# Mutating a minibinder against a Sphingomonas TonB domain protein

The target is a TonB C-terminal domain-containing protein from Sphingomonas.

Target sequence: MSVILAMAFAGQDAGASAEPRPTPITPLRWLSDDDYPTKAFAQHANGTTGFLLRVDATGKVTDCRVAETSGFIELDQTTCGVLLARSKFQPARDAGGVAIVSIYKGSFTWKFPGDSDKRIKEMRPEPLGIELNLKKIPTGYARPALLRVHFTAEGKPDSCRAEVSSGSIPLDKVACDQAMAQAVRPDPRPDGLRPDTRMVLVSVDVPKAP

Starting minibinder sequence: SGEKFSKKQKEIVVIIIRLGEAYLKLARERGDKKFEELVLSYMRRLADIPPKNVEKFFKDFVKDMKKAAQ

Predicted structure:
Amino acid sequence: MSVILAMAFAGQDAGASAEPRPTPITPLRWLSDDDYPTKAFAQHANGTTGFLLRVDATGKVTDCRVAETSGFIELDQTTCGVLLARSKFQPARDAGGVAIVSIYKGSFTWKFPGDSDKRIKEMRPEPLGIELNLKKIPTGYARPALLRVHFTAEGKPDSCRAEVSSGSIPLDKVACDQAMAQAVRPDPRPDGLRPDTRMVLVSVDVPKAP
Amino acid sequence: SGEKFSKKQKEIVVIIIRLGEAYLKLARERGDKKFEELVLSYMRRLADIPPKNVEKFFKDFVKDMKKAAQ
């Protein structure tokens, strides 16, 4: 039996100017029990990875980003690895019926038979928020930087990845520097497992004009 | 490790985890710290177990849990 529940389709459109969305093809066939990482399985690590896929006009996935960590970097990495290797979509189409590049938002739950999806989601590590007080908005800034920070077994940050860029490469770098300095490894979950990764959202706060 | 568990070995790992949860609850209900640490020690060791050792690990686990529970 599959140890992974179906991908969740994030329907965010309220019927207005929503961007066209690609359609997954046979998503239940993308994963098998053999995809569960051995160490994660042996320690009963479970979790839901929220992801963003870039789907090209032929329906192929060309990029995968983690929007919400499962709490375990090995599960997040496996989610994106499988999606890059095996996922297939009907491409999104514009108003004229032309296939276009698009973003697909979804999630993937790694679990044992009998585990509760609700309880797993409740145990997701709390994200951290950082506000940068700057005199002016950086050139190219379009959104807060969404980062994923990994921690060593000793609890020290050892990597930071801008999963969703702010639009400003220099800001993304500053954001990761700040996240690496401030991020604290999450406490153990109620089941005793300790997440090794955490999301950090870094936004810009600009003083009001006098 | 890099080796994958077989289907049978995966079933054994699940059994160990579920029994470990039950024995951990029992140890805590009794306030038996030695028993509790034994269970936790097995769970930590399971996380890094080479697949080829799973069957022996299970046998040892069951033996030690029965002894500690009684």

All structures and binding changes described here are computed predictions, not measurements.

1. The binder's Lys10, in its first helix, forms a salt bridge with the target's Asp34 and rests against the target's Phe41. Is mutating lysine 10 to tyrosine good or bad for binding? Bad, according to the prediction. The variant cannot be placed reliably on the target, so its contacts are unknown. Tyrosine has no positive charge to offer the aspartate, which probably explains the loss. The starting design is kept.

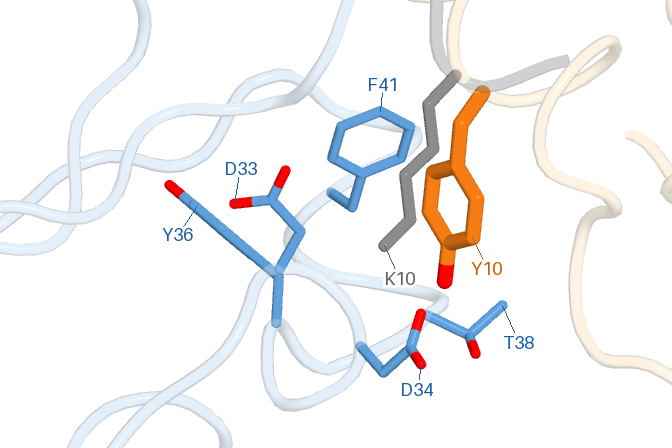
Lysine 10 to tyrosine, with the old side chain in gray, the new one in orange, and target residues including Asp33, Asp34 and Phe41 in blue. Throughout, dashed lines are the polar contacts of just the one model drawn; only those that persist from model to model count as bonds in the text.

2. Further along the first helix, Arg18 hydrogen-bonds to the backbone of the target's Pro113 and forms a salt bridge with the target's Asp115. Does mutating arginine 18 to lysine affect binding? It seems to: predicted binding weakens. No dependable bound arrangement emerges. Since lysine is also positive, charge alone appears insufficient, and the site may need arginine's longer reach and extra hydrogen-bond donors. Arg18 stays.

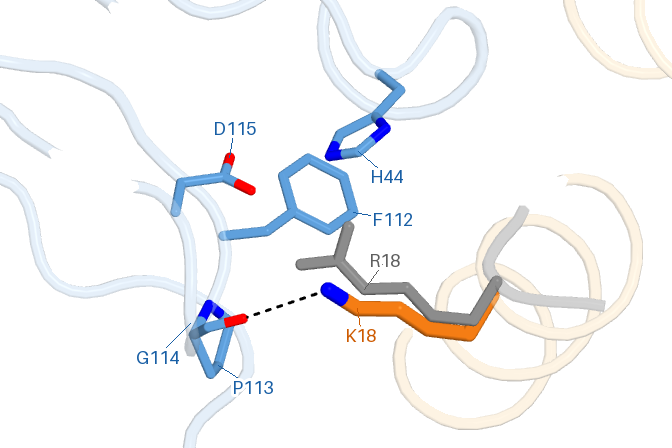
Arginine 18 to lysine, with target residues including Phe112, Pro113 and Asp115.

3. The binder's loop residue Phe5 lies against the target's Thr38, Phe41 and Ala42, while Asp48, in the binder's second helix, pairs with the target's Lys39. Does mutating phenylalanine 5 to arginine and aspartate 48 to glutamate leave binding better or worse than in the starting design? Worse, the prediction says, and the binder's position becomes uncertain. A charge on a largely nonpolar patch could be costly, as could a longer acid in the salt bridge, but the effects cannot be separated. Neither mutation is kept.

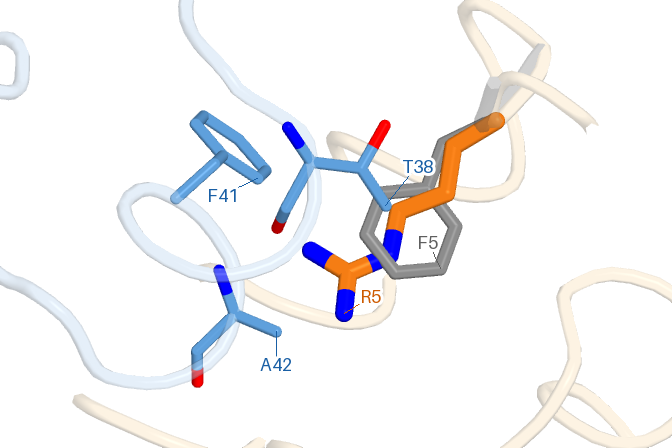
Phenylalanine 5 to arginine, with the variant laid onto the earlier design's pose beside the target's Thr38, Phe41 and Ala42.

4. The next variant mutates lysine 10 to arginine, at the binder position that meets the target's Asp34 and Phe41. Does it bind less well than the starting design? No, it is predicted to bind better. Arg10 preserves those contacts and also reaches the target's Asp33. Unlike tyrosine it retains the positive charge, and its broad guanidinium group probably suits the neighboring aspartates better than lysine's amine. This becomes the best design so far.

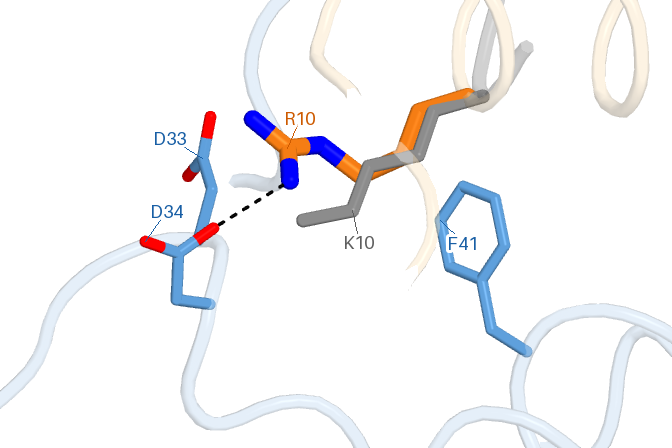
Lysine 10 to arginine, with the target's Asp33, Asp34 and Phe41.

5. In the binder's second helix, Ala47 sits against the target's Gln43. Would the alanine 47 to asparagine variant be expected to bind less well than the best design so far? Yes, weaker binding is predicted. The modelled complex is too uncertain to show new contacts. Asparagine is more polar than alanine and may be harder to tuck against the target's helix without a hydrogen-bond partner. The mutation is dropped.

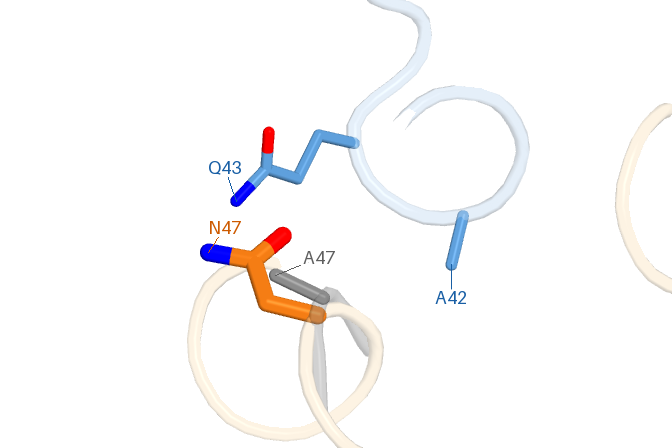
Alanine 47 to asparagine, with the target's Ala42 and Gln43.

6. Now the second helix takes two mutations, methionine 43 to lysine and alanine 47 to valine. The methionine has no persistent contact with the target, while the alanine touches the target's Gln43. Would you expect the pair to destabilize the complex? No, the complex is predicted to be more stable. The binder's Val47 still meets that glutamine, and its Lys43 finds no lasting partner on the target. Valine may add useful nonpolar bulk, or lysine may act indirectly, but neither can be credited alone. Both join Arg10 in the best design so far.

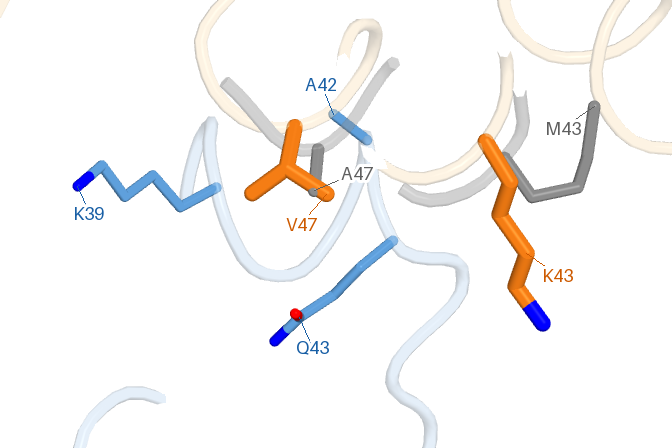
Alanine 47 to valine and methionine 43 to lysine, with the target's Lys39, Ala42 and Gln43.

7. Val14, in the binder's first helix, nestles against the target's Phe41 and Phe112. Is mutating valine 14 to tryptophan good or bad for binding? Bad, with a large predicted loss. The tryptophan touches the target's Met1 and Phe112 but no longer its Phe41. The big ring is probably unable to fit where valine does, so extra hydrophobic surface brings no benefit. Val14 stays.

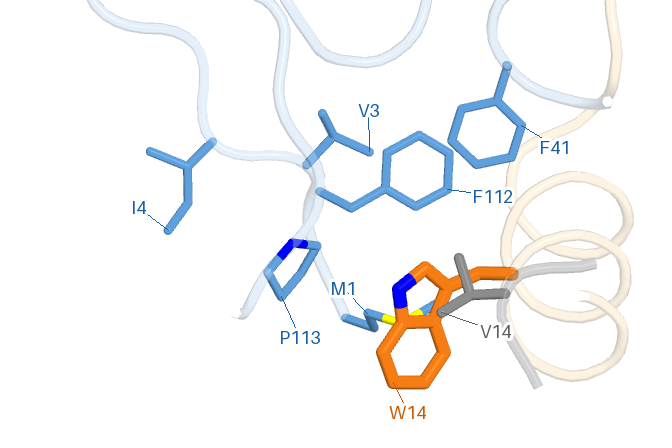
Valine 14 to tryptophan, with target residues including Met1, Phe41 and Phe112.

8. Glu11, also in the first helix, only grazes the target's Met1. Does mutating glutamate 11 to glutamine affect binding? It doesn't appear to: predicted binding is about the same. The glutamine makes no consistent contact with the target. With no salt bridge to the target at stake, removing the charge probably matters little. The best design so far is unchanged.

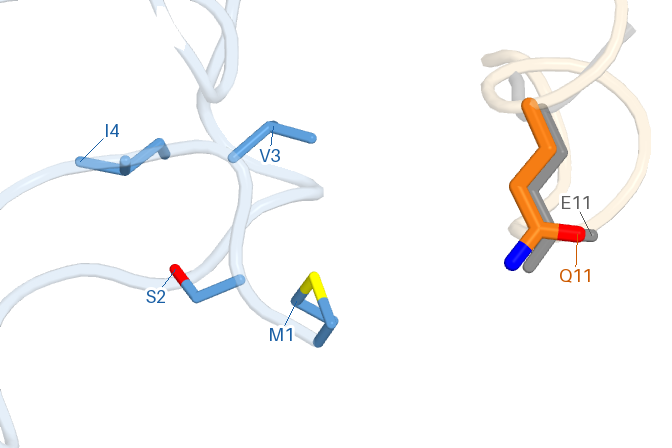
Glutamate 11 to glutamine, with the target's Met1, Ser2, Val3 and Ile4.

9. The binder's Phe5 covers the target's Thr38, Phe41 and Ala42. Does mutating phenylalanine 5 to tyrosine leave binding better or worse than in the best design so far? Better, by prediction. The tyrosine lies on the target's Thr38 and Phe41, though no longer on its Ala42. The aromatic ring is preserved, but the added hydroxyl shows no hydrogen bond to the target, so these contacts do not explain the gain. Tyr5 is carried forward.

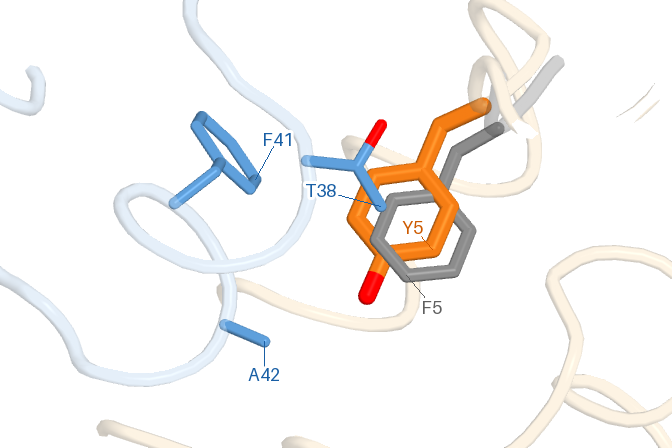
Phenylalanine 5 to tyrosine, with the target's Thr38, Phe41 and Ala42.

10. Leu46, in the binder's second helix, makes only glancing contact with the target's Ala42. Does the leucine 46 to glutamine variant bind less well than the best design so far? Yes, it is predicted to bind far less well. Yet the glutamine hydrogen-bonds to the backbone of that alanine, and the binder's Tyr5 now touches the alanine too. These added contacts do not account for the loss. Perhaps leucine supports the packing of the binder's own helices in a way a polar amide cannot. Leu46 is retained.

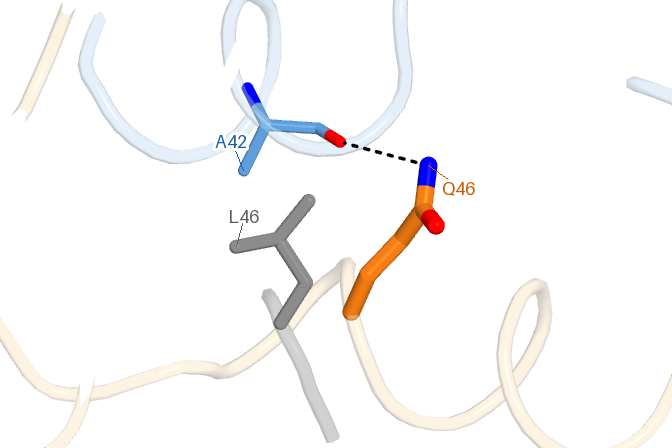
Leucine 46 to glutamine, with the target's Ala42.

11. Val13 sits within the binder's first helix and leans on the target's Phe41. Would the valine 13 to proline variant be expected to bind less well than the best design so far? Yes, much weaker binding is predicted, and the variant has no trustworthy placement on the target. Proline lacks the backbone amide hydrogen that a helix needs, so it probably distorts the helix carrying much of the interface. The mutation is discarded.

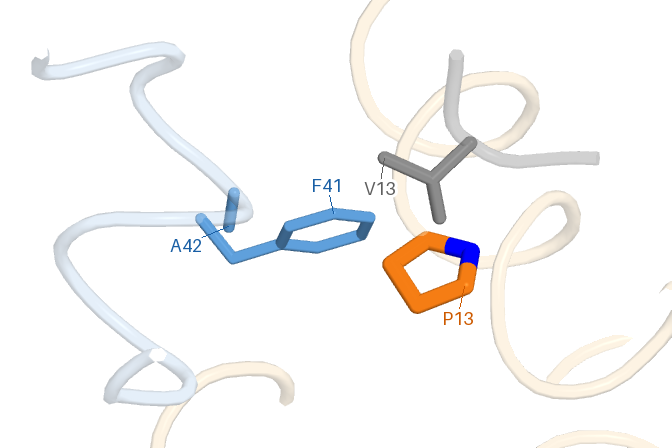
Valine 13 to proline, with the target's Phe41 and Ala42.

12. The binder's Glu11 still just brushes the target's Met1. Would you expect mutating glutamate 11 to isoleucine to destabilize the complex? No, its predicted stability stays about the same. Isoleucine touches the methionine just as lightly. Acidic, neutral polar and hydrophobic side chains all fare alike here, which suggests that the position contributes little to the interface. The design keeps Glu11.

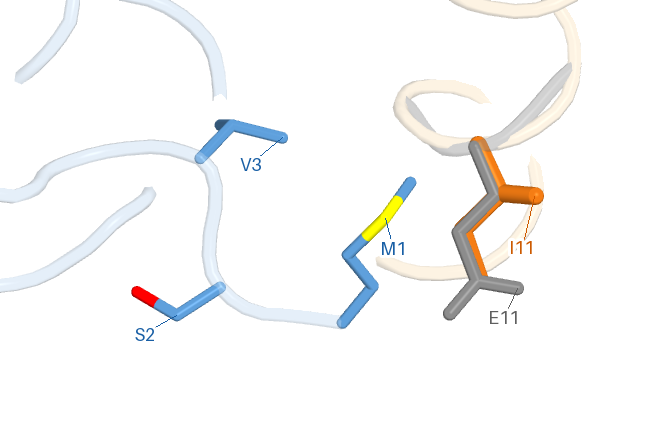
Glutamate 11 to isoleucine, with the target's Met1, Ser2 and Val3.

13. In the binder's opening loop, Lys4 hydrogen-bonds to the backbone of the target's Asp34, and Tyr5 rests on the target's Thr38 and Phe41. Is mutating lysine 4 to tyrosine together with tyrosine 5 to leucine good or bad for binding? Bad, by a wide predicted margin. The new Tyr4 lies against the target's Asp35 and Tyr36 without the hydrogen bond, while Leu5 touches the same residues as the ring it replaces. The lost bond, the lost ring at position 5, or both may be responsible. Neither mutation is kept.

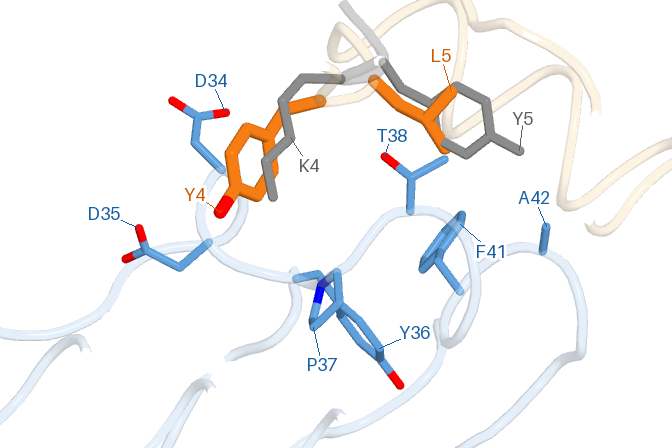
Lysine 4 to tyrosine and tyrosine 5 to leucine, with target residues including Asp34, Asp35, Tyr36, Thr38 and Phe41.

14. The next variant mutates only tyrosine 5 to valine, replacing the ring that spans the target's Thr38 and Phe41. Does this affect binding? It seems to: predicted binding weakens sharply. Valine reaches only the threonine. Elsewhere in the binder, Glu3 loses its backbone hydrogen bond to the target's Thr38, Lys4 its bond to the backbone of the target's Asp34, and Arg10 its packing against the target's Asp33. A large ring at position 5 thus appears to hold the surrounding segment in place. Tyr5 stays.

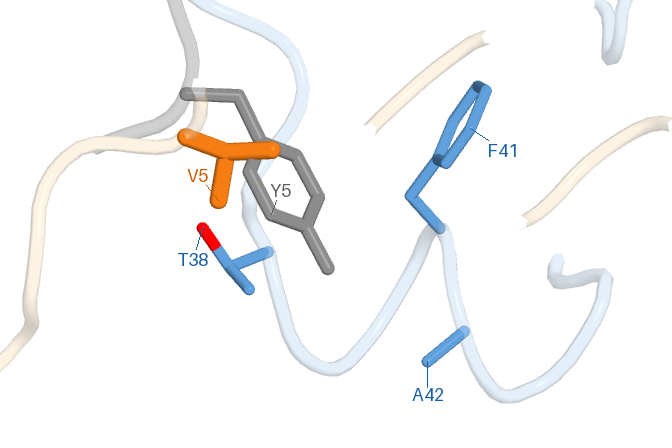
Tyrosine 5 to valine, with the target's Thr38, Phe41 and Ala42.

15. The binder's Arg10 forms salt bridges with the target's Asp33 and Asp34 and lies against its Phe41. The binder's Arg18 engages the target's Asp115 and Pro113 backbone. Does mutating arginine 10 to tyrosine and arginine 18 to tyrosine leave binding better or worse than in the best design so far? Far worse, in the prediction, with no reliable bound structure. The likely cause is the loss of positive charge opposite the aspartates, though each mutation's share is unknown. Both arginines are retained.

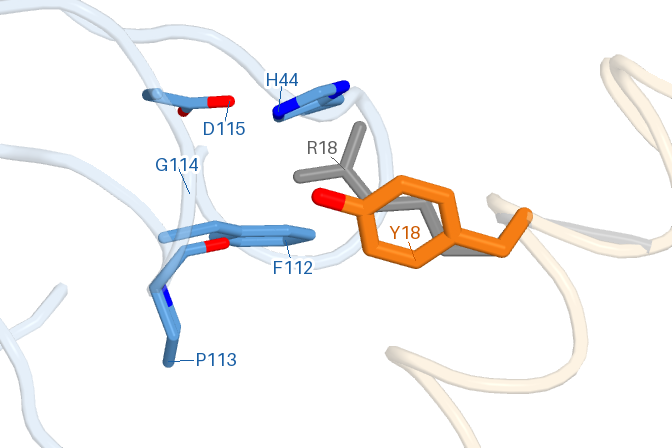
Arginine 18 to tyrosine, with the variant laid onto the earlier design's pose beside target residues including Phe112, Pro113 and Asp115.

The best design overall is variant 9, which combines phenylalanine 5 to tyrosine, lysine 10 to arginine, methionine 43 to lysine and alanine 47 to valine. It is predicted to bind far better than the starting design, and its interface is modelled with confidence.

Final sequence: SGEKYSKKQREIVVIIIRLGEAYLKLARERGDKKFEELVLSYKRRLVDIPPKNVEKFFKDFVKDMKKAAQ

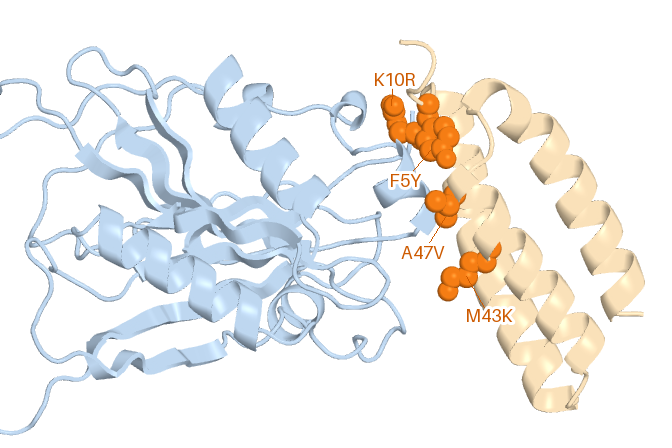
The whole final complex, with the target in pale blue, the binder in pale orange, and the side chains that differ from the start as orange spheres.

Against this target, the predictions favor well-fitted nonpolar packing flanked by charge pairs. At the center, the target's Phe41 is met by the binder's Tyr5, Val13 and Val14, and the target's Phe112 by the binder's Val14 and Ile17, the last of which is never varied. Position 5 does best with an aromatic ring, especially tyrosine, and positions 13 and 14 with compact valines. On the flanks, arginine is preferred even to lysine, both at binder position 10, facing the target's Asp33 and Asp34, and at position 18, facing the target's Pro113 and Asp115.

The predictions also support keeping the binder's Lys4 by the target's Asp34 backbone, its Asp48 opposite the target's Lys39, and a small nonpolar residue at 47 against the target's Gln43, although that evidence comes mostly from paired mutations. Binder position 11 tolerates change, whereas position 46 favors leucine despite its slight contact. The changes to avoid in the binder are removing the arginines' charge, shrinking position 5, putting proline at 13 or a bulky ring at 14, and placing a polar amide at 46 or 47.